# Single-residue edits to a minibinder against L-rhamnose mutarotase

The target is L-rhamnose mutarotase from Microbacteriaceae.

Target sequence: MNRFCYTFELLPGTIALYEQEHEQVWPGVVDAMRAAGIQDYSLFRRGHTVIAWGQSTRPLDEAFAELDADPANRRWSAYIRRLMHDPLDENGELLFAPEIWRMP

Starting binder sequence: GKILNEDELYALADEKAEKYDDDIREALYAAFEKASEAGLTEEEILFVYSVFDEAAEHGPSAEQLAELASDVIEQVKNGEKFPAIF

In silico complex, binder last:
């Protein structure tokens, strides 16, 4: 089981719209996540900070490479990021937070 | 990737615009023109279109669709990636 966490900030005034958009995530996005091996994916929000947490049955580099190439995911990515403030690093990658401690 | 000439660009735009009404149809033509002026390949233009087309089914106005397309064109032009950000 390969766990992951990444974060991003919502633009001012976009919280309600961001949450509304997830009431009907675009077709094929969840299927693409499942095909990549993603399980137990959750989005958490505190103020304007969103925290994505989940796990994968596959190595994360392989899972995210497949998901990043998926047309449904790419369309959703292009669309939903309009609500976010600089959601990617200087290399265009997700802002992954390393796991620094795990309860035994 | 293939760069479309003017005839090819408008033939593709005509095909994709067929299902849209006046305002959204105009926004789509403008998006194709802007994408071509930005130097996008056929594959990249089709990606911009795919975002526009899916968004059009979910309520955005023609003005909002034009803004969305413009943002996606710029991101593609700049070589930005579209990773799994939800």
């Amino acid at each position: 089981m390969n766990r992951f966490c990444y974060t991003f900030e919502l633009l001012p005034g976009t919280i309600a719209l961001y949450e509304q958009e997830h009431e009907q995530v675009w077709p094929g996005v969840v299927d693409a996540m499942r095909a990549a091996g993603i399980q137990d994916y959750s989005l958490f929000r505190r103020g304007h900070t969103v925290i994505a947490w989940g796990q994968s049955t596959r190595p994360l580099d392989e899972a995210f490479a497949e998901l990043d190439a998926d047309p449904a995911n790419r369309r959703w990515s292009a669309y939903i990021r309009r609500l976010m403030h600089d959601p990617l690093d200087e290399n265009g990658e997700l802002l992954f937070a390393p796991e620094i401690w795990r309860m035994p | 990737g293939k760069i479309l000439n003017e005839d090819e660009l408008y033939a593709l735009a005509d095909e994709k615009a067929e299902k849209y009404d006046d305002d959204i149809r105009e926004a789509l033509y403008a998006a194709f023109e802007k994408a071509s002026e930005a130097g996008l390949t056929e594959e990249e233009i089709l990606f911009v279109y795919s975002v526009f087309d899916e968004a059009a089914e979910h309520g955005p106005s023609a003005e909002q669709l034009a803004e969305l397309a413009s943002d996606v064109i710029e991101q593609v032009k700049n070589g930005e990636k579209f990773p799994a950000i939800f």

All structures are computed models of the binder with its target, and all binding outcomes are predictions drawn from them, not measurements.

## 1. Phe47Trp

Phe47Trp, in binder helix 3, is computed to be strongly unfavorable relative to the starting design, which remains the parent sequence. Phenylalanine lies against target Arg74, Arg75 and Ala78, whereas tryptophan loses Arg75. The binder's C-terminal loop also rearranges its contacts, with Phe82 leaving target Arg74. The larger indole probably fits poorly here and disturbs its neighbors.

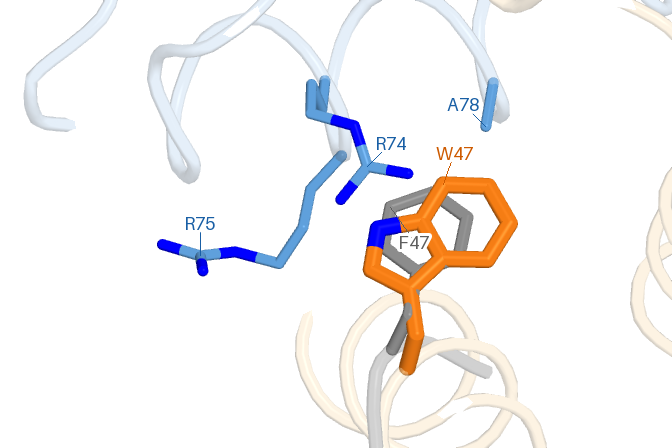
Phe47Trp, with the old side chain in gray, the new one in orange, and target Arg74, Arg75 and Ala78 in blue. Throughout, dashed lines are the polar contacts of just the one model drawn; a bond that most other predictions lack is treated as absent in the text.

## 2. Glu54Ile

The helix 3 edit Glu54Ile is computed to be neutral and is not kept. Isoleucine preserves the packing on target Trp26 and adds Arg75, but binder His58 loses target Trp26 and binder Ala55 loses target Tyr79. These gains and losses may roughly cancel.

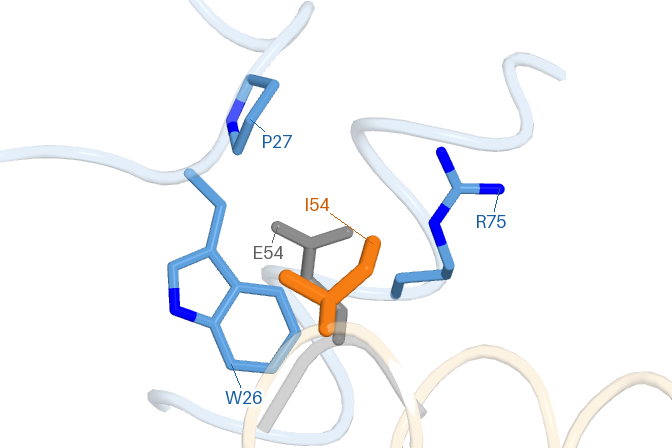
Glu54Ile beside target Trp26, Pro27 and Arg75.

## 3. Glu54Leu

At the same position, Glu54Leu is computed to be unfavorable, so glutamate stays. Like isoleucine, leucine adds target Arg75 to the existing Trp26 contact, and no contact is lost elsewhere. The contacts do not explain why the two isomers fare differently.

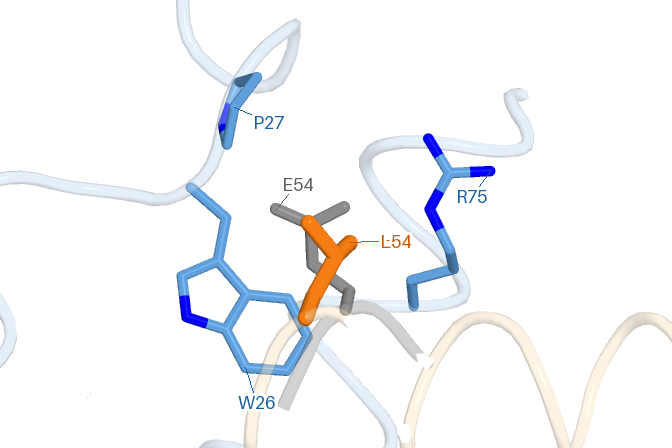
Glu54Leu with target Trp26, Pro27 and Arg75.

## 4. Lys81Arg

Lys81Arg, in the binder's C-terminal loop, is computed to make little difference, and the parent sequence stands. Both residues form a salt bridge with target Glu93 and a backbone hydrogen bond to target Arg81. Arginine adds a bridge to target Asp68, perhaps to little effect because pairing charges also costs them their interactions with water.

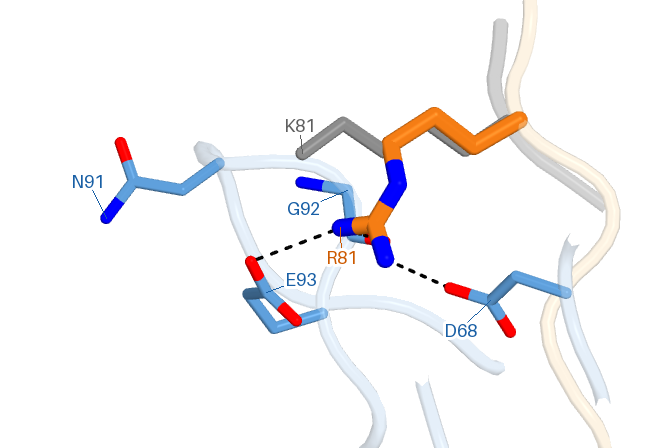
Lys81Arg near target Asp68, Asn91, Gly92 and Glu93.

## 5. Ala84Ser

The loop mutant Ala84Ser is computed to be unfavorable and is set aside. Alanine rests against target Phe64 and Leu67, with backbone hydrogen bonds to Tyr6 and Asp68. Serine adds hydrogen bonds to target Asp68 and Asn73 but gives up Phe64 and Tyr6. A methyl group seems to suit this partly hydrophobic spot better than a hydroxyl, even one that finds partners.

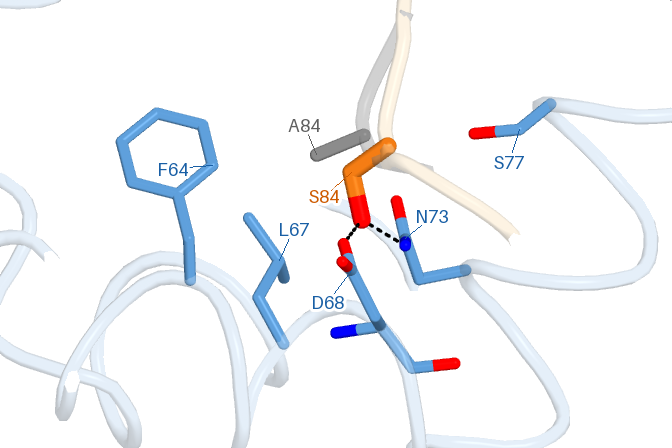
Ala84Ser among target Phe64, Leu67, Asp68 and Asn73.

## 6. Phe82Leu

Phe82Leu, also in the C-terminal loop, is computed to be unfavorable and is dropped. The phenyl ring spans target Arg74 and Ala78, while leucine reaches only Ala78. Nearby, binder Ala84 loses its contacts with target Tyr6 and Phe64. This suggests that the shorter side chain covers less of the target helix and changes how the loop sits.

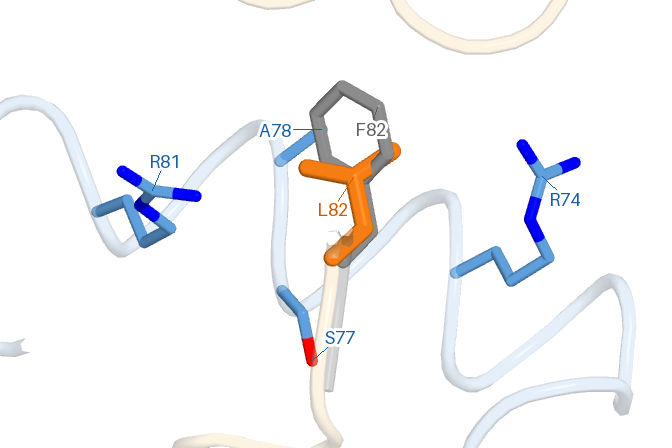
Phe82Leu against target Arg74, Ser77, Ala78 and Arg81.

## 7. Pro83Thr

The loop edit Pro83Thr is computed to be favorable, and this mutant becomes the parent sequence. Proline touches target Leu88 and Leu94 and makes a backbone hydrogen bond to Ser77. Threonine gives up Leu88 but adds backbone bonds to target Asp68 and Asn73. The backbone of binder Phe82 also gains bonds to target Asp68 and Ser77, although binder Ala84 and Ile85 lose some contacts. A small residue with a free amide NH, which proline lacks, plausibly lets the main chain pair more fully with the target.

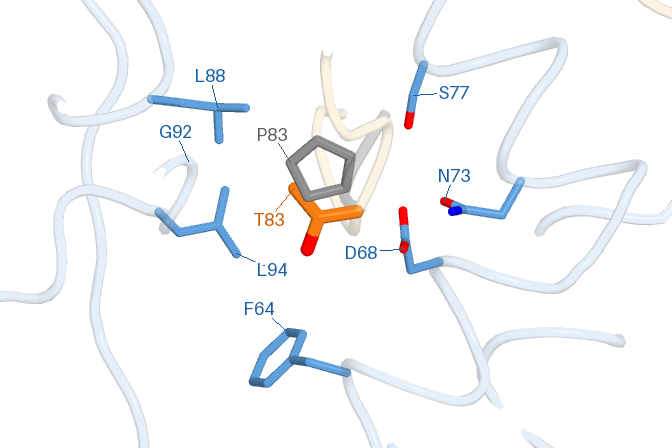
Pro83Thr with target Asp68, Asn73, Ser77, Leu88 and Leu94.

## 8. Gln75Met

In binder helix 4, Gln75Met is computed to be neutral and is not carried forward. Glutamine hydrogen-bonds to the backbone of target Ala78 and leans on Ala78 and Arg81. Methionine cannot donate that bond and only grazes those residues and Arg82, so the glutamine contacts appear to contribute little.

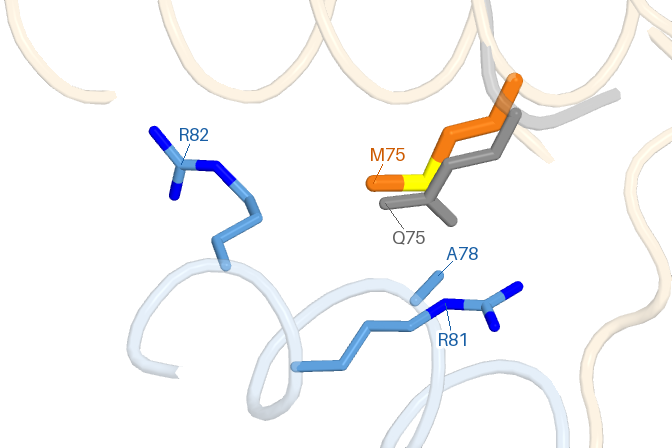
Gln75Met near target Ala78, Arg81 and Arg82.

## 9. Thr83Arg

Thr83Arg is computed to be unfavorable, leaving threonine in the loop. Arginine forms salt bridges with target Asp68 and Glu93 and reaches Leu88, but the backbone hydrogen bonds from this position to target Asp68, Asn73 and Ser77 disappear. Binder Lys81 and Phe82 lose backbone bonds too. Main-chain pairing seems to be worth more here than added charge pairs.

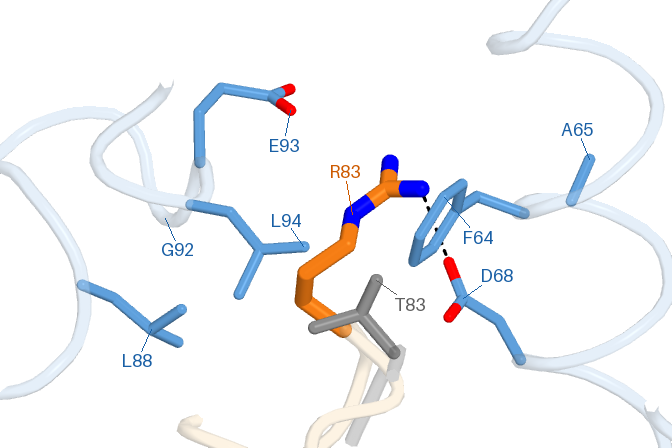
Thr83Arg among target Asp68, Leu88, Glu93 and Leu94.

## 10. Ser50Leu

The effect of Ser50Leu, in helix 3, is computed to be strongly unfavorable, and serine is retained. Either residue touches only target Arg75, so the added hydrophobic bulk finds no new partner. Binder Phe82 loses its backbone bonds to target Asp68 and Ser77, but that also happens in the neutral Gln75Met mutant. The size of the penalty is not evident from the contacts.

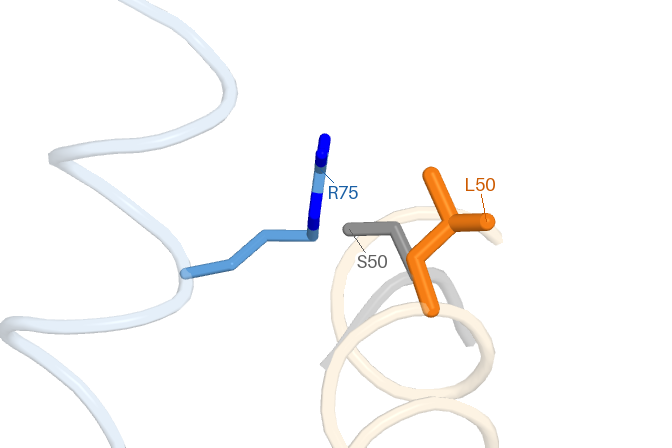
Ser50Leu beside target Arg75.

## 11. Leu68His

Leu68His, in binder helix 4, is computed to be highly unfavorable and is discarded. Histidine keeps leucine's packing against target Tyr79 and Arg82 and adds a hydrogen bond to Arg82, while binder Asp71 stops packing on that arginine. The polar ring may be a poor substitute for leucine against an aromatic ring and the aliphatic stem of arginine.

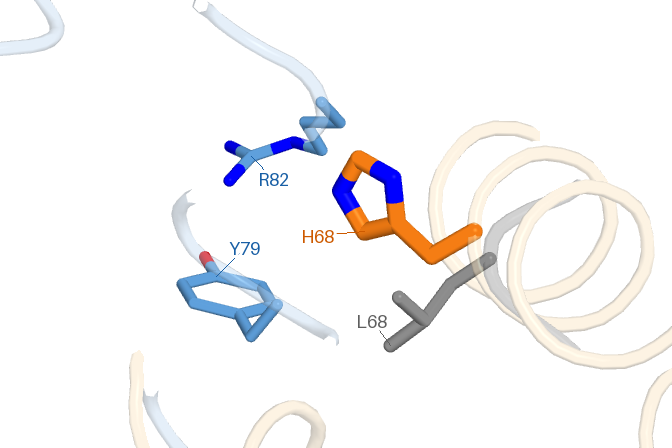
Leu68His with target Tyr79 and Arg82.

## 12. Glu54Asp

Shortening the helix 3 acid through Glu54Asp is computed to be strongly unfavorable, and the parent sequence is unchanged. Glutamate in this parent lies along target Trp26 and Pro27. Aspartate trades Pro27 for a salt bridge with target Arg75, and binder Val51 comes away from Trp26. Poorer packing around the tryptophan and aspartate's low helix propensity could both contribute.

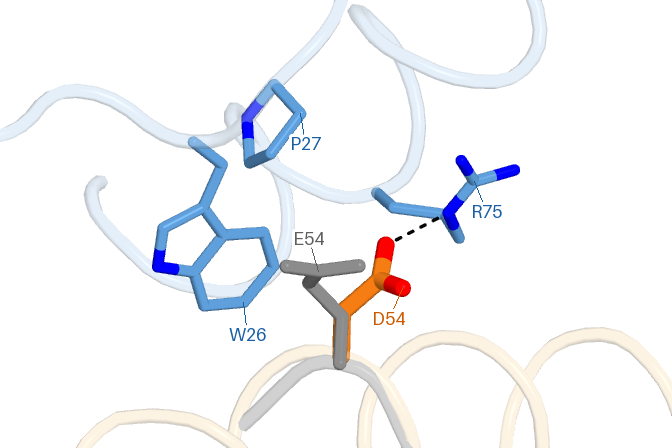
Glu54Asp near target Trp26, Pro27 and Arg75.

## 13. Ile85Asp

Near the binder's C-terminus, Ile85Asp is computed to be very unfavorable and is rejected. Isoleucine nestles among target Phe8, Ser77, Arg81, Met84, Pro87 and Leu88. Aspartate replaces all of this packing with a hydrogen bond to target Ser77 and a salt bridge to target Arg81. These probably cannot repay the cost of putting a charge in a largely hydrophobic pocket.

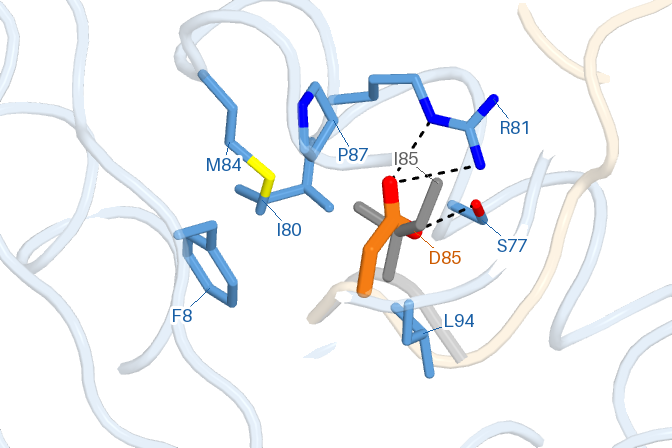
Ile85Asp among target Phe8, Ser77, Arg81, Met84 and Pro87.

## 14. Glu54Tyr

The helix 3 mutant Glu54Tyr is computed to be strongly unfavorable and is not adopted. Tyrosine maintains the contacts with target Trp26 and Pro27 and adds packing and a hydrogen bond with Arg75. Elsewhere, binder Gln75 and Thr83 lose hydrogen bonds to target Ala78 and Asn73, respectively. The bulky ring may shift the binder, though the contacts explain so large an effect only in part.

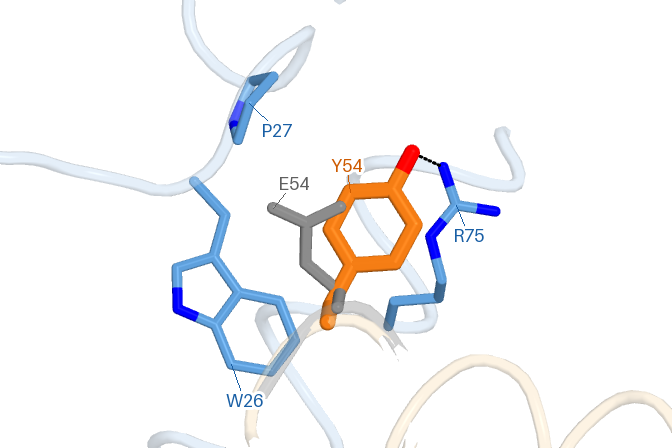
Glu54Tyr against target Trp26, Pro27 and Arg75.

## 15. Phe82Met

Phe82Met is computed to be about even with the parent sequence, which keeps its loop phenylalanine. Methionine lacks the backbone bonds to target Asp68 and Ser77 but still spans Arg74 and Ala78. Since leucine lost Arg74 and was unfavorable in the earlier parent, reach may matter more here than aromaticity.

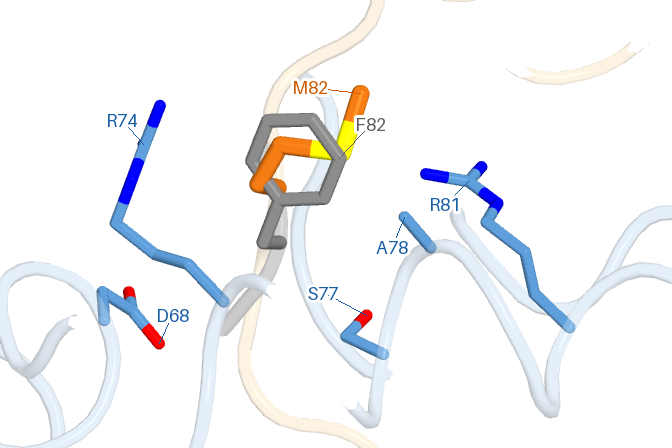
Phe82Met with target Asp68, Arg74, Ser77 and Ala78.

## 16. Phe86His

At the binder's C-terminal residue, Phe86His is computed to be favorable and joins Pro83Thr in the parent sequence. Histidine preserves the backbone hydrogen bonds to target Tyr18 and His22 and the packing on Met33, Tyr41 and Trp76. It loses target Val29 but hydrogen-bonds to Asn73, which phenylalanine merely touched. The imidazole likely suits this pocket by keeping a flat ring in place while satisfying a polar group.

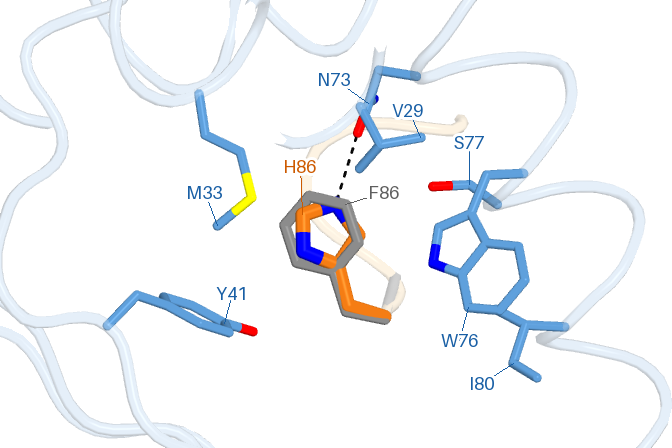
Phe86His among target Val29, Met33, Tyr41, Asn73 and Trp76.

## 17. Pro60Lys

Pro60Lys, in the loop between binder helices 3 and 4, is computed to be favorable and is added to the parent sequence. Proline has no persistent contact with the target. Lysine forms a salt bridge with target Glu21 and both packs against and hydrogen-bonds to Tyr79, although binder Ala55 loses that tyrosine. The gain probably comes from extending the interface with a side chain that uses both its aliphatic stem and its charged tip.

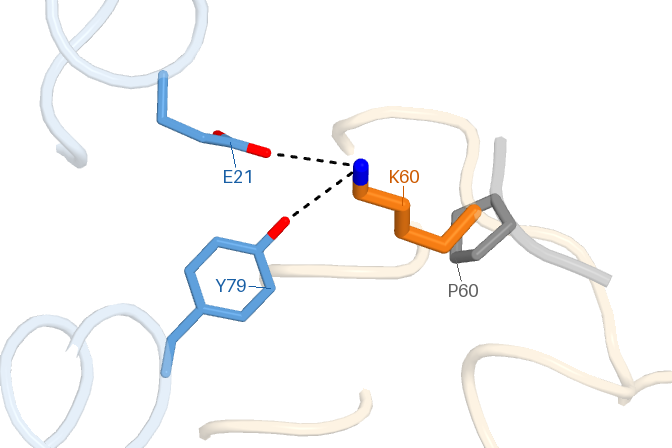
Pro60Lys with target Glu21 and Tyr79.

## 18. His58Trp

The helix 3 edit His58Trp is computed to be neutral, and histidine stays. Both rings rest on target Trp26. Tryptophan also reaches target Gln24, but binder Glu54 loses target Pro27, so the larger ring may simply exchange one peripheral contact for another.

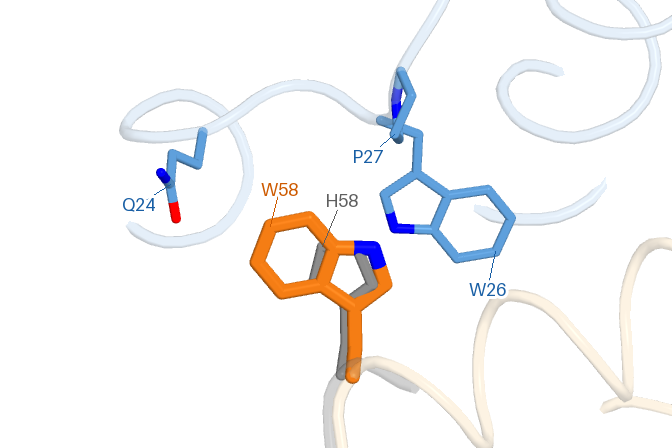
His58Trp beside target Gln24, Trp26 and Pro27.

## Final design and target preferences

The best design carries Pro60Lys, Pro83Thr and Phe86His. It is computed to be far more favorable than the starting sequence, and its interface is predicted with confidence.

Final binder sequence: GKILNEDELYALADEKAEKYDDDIREALYAAFEKASEAGLTEEEILFVYSVFDEAAEHGKSAEQLAELASDVIEQVKNGEKFTAIH

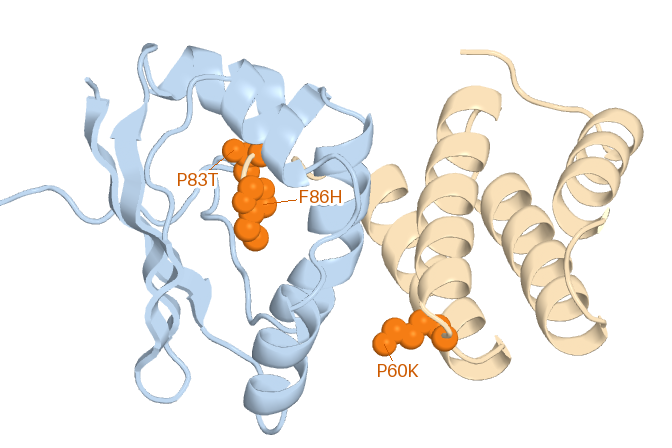
The final complex, with the target in pale blue, the binder in pale orange, and the side chains that differ from the start as orange spheres.

The predictions favor a binder whose C-terminal loop hydrogen-bonds to the target through its backbone while filling the adjoining pockets. In that loop they favor phenylalanine or methionine at 82 to span target Arg74 and Ala78, threonine at 83, alanine at 84 and hydrophobic isoleucine at 85. At 86 they favor a ring that can also hydrogen-bond to target Asn73.

In the binder's helical body, the models prefer Phe47 and a small Ser50 against target Arg75, nonpolar Leu68 against target Tyr79 and Arg82, and a long, positive Lys60 reaching target Glu21. Binder position 54, over target Trp26, accepts glutamate or isoleucine but not leucine, aspartate or tyrosine. Binder positions 58, 75 and 81 each tolerate the one substitution tried.

The predictions argue against extra bulk at binder positions 47 and 50, polar replacements at 68, 84 and 85, and new salt bridges or hydrogen bonds that come at the expense of hydrophobic pocket filling or the loop's backbone pairing.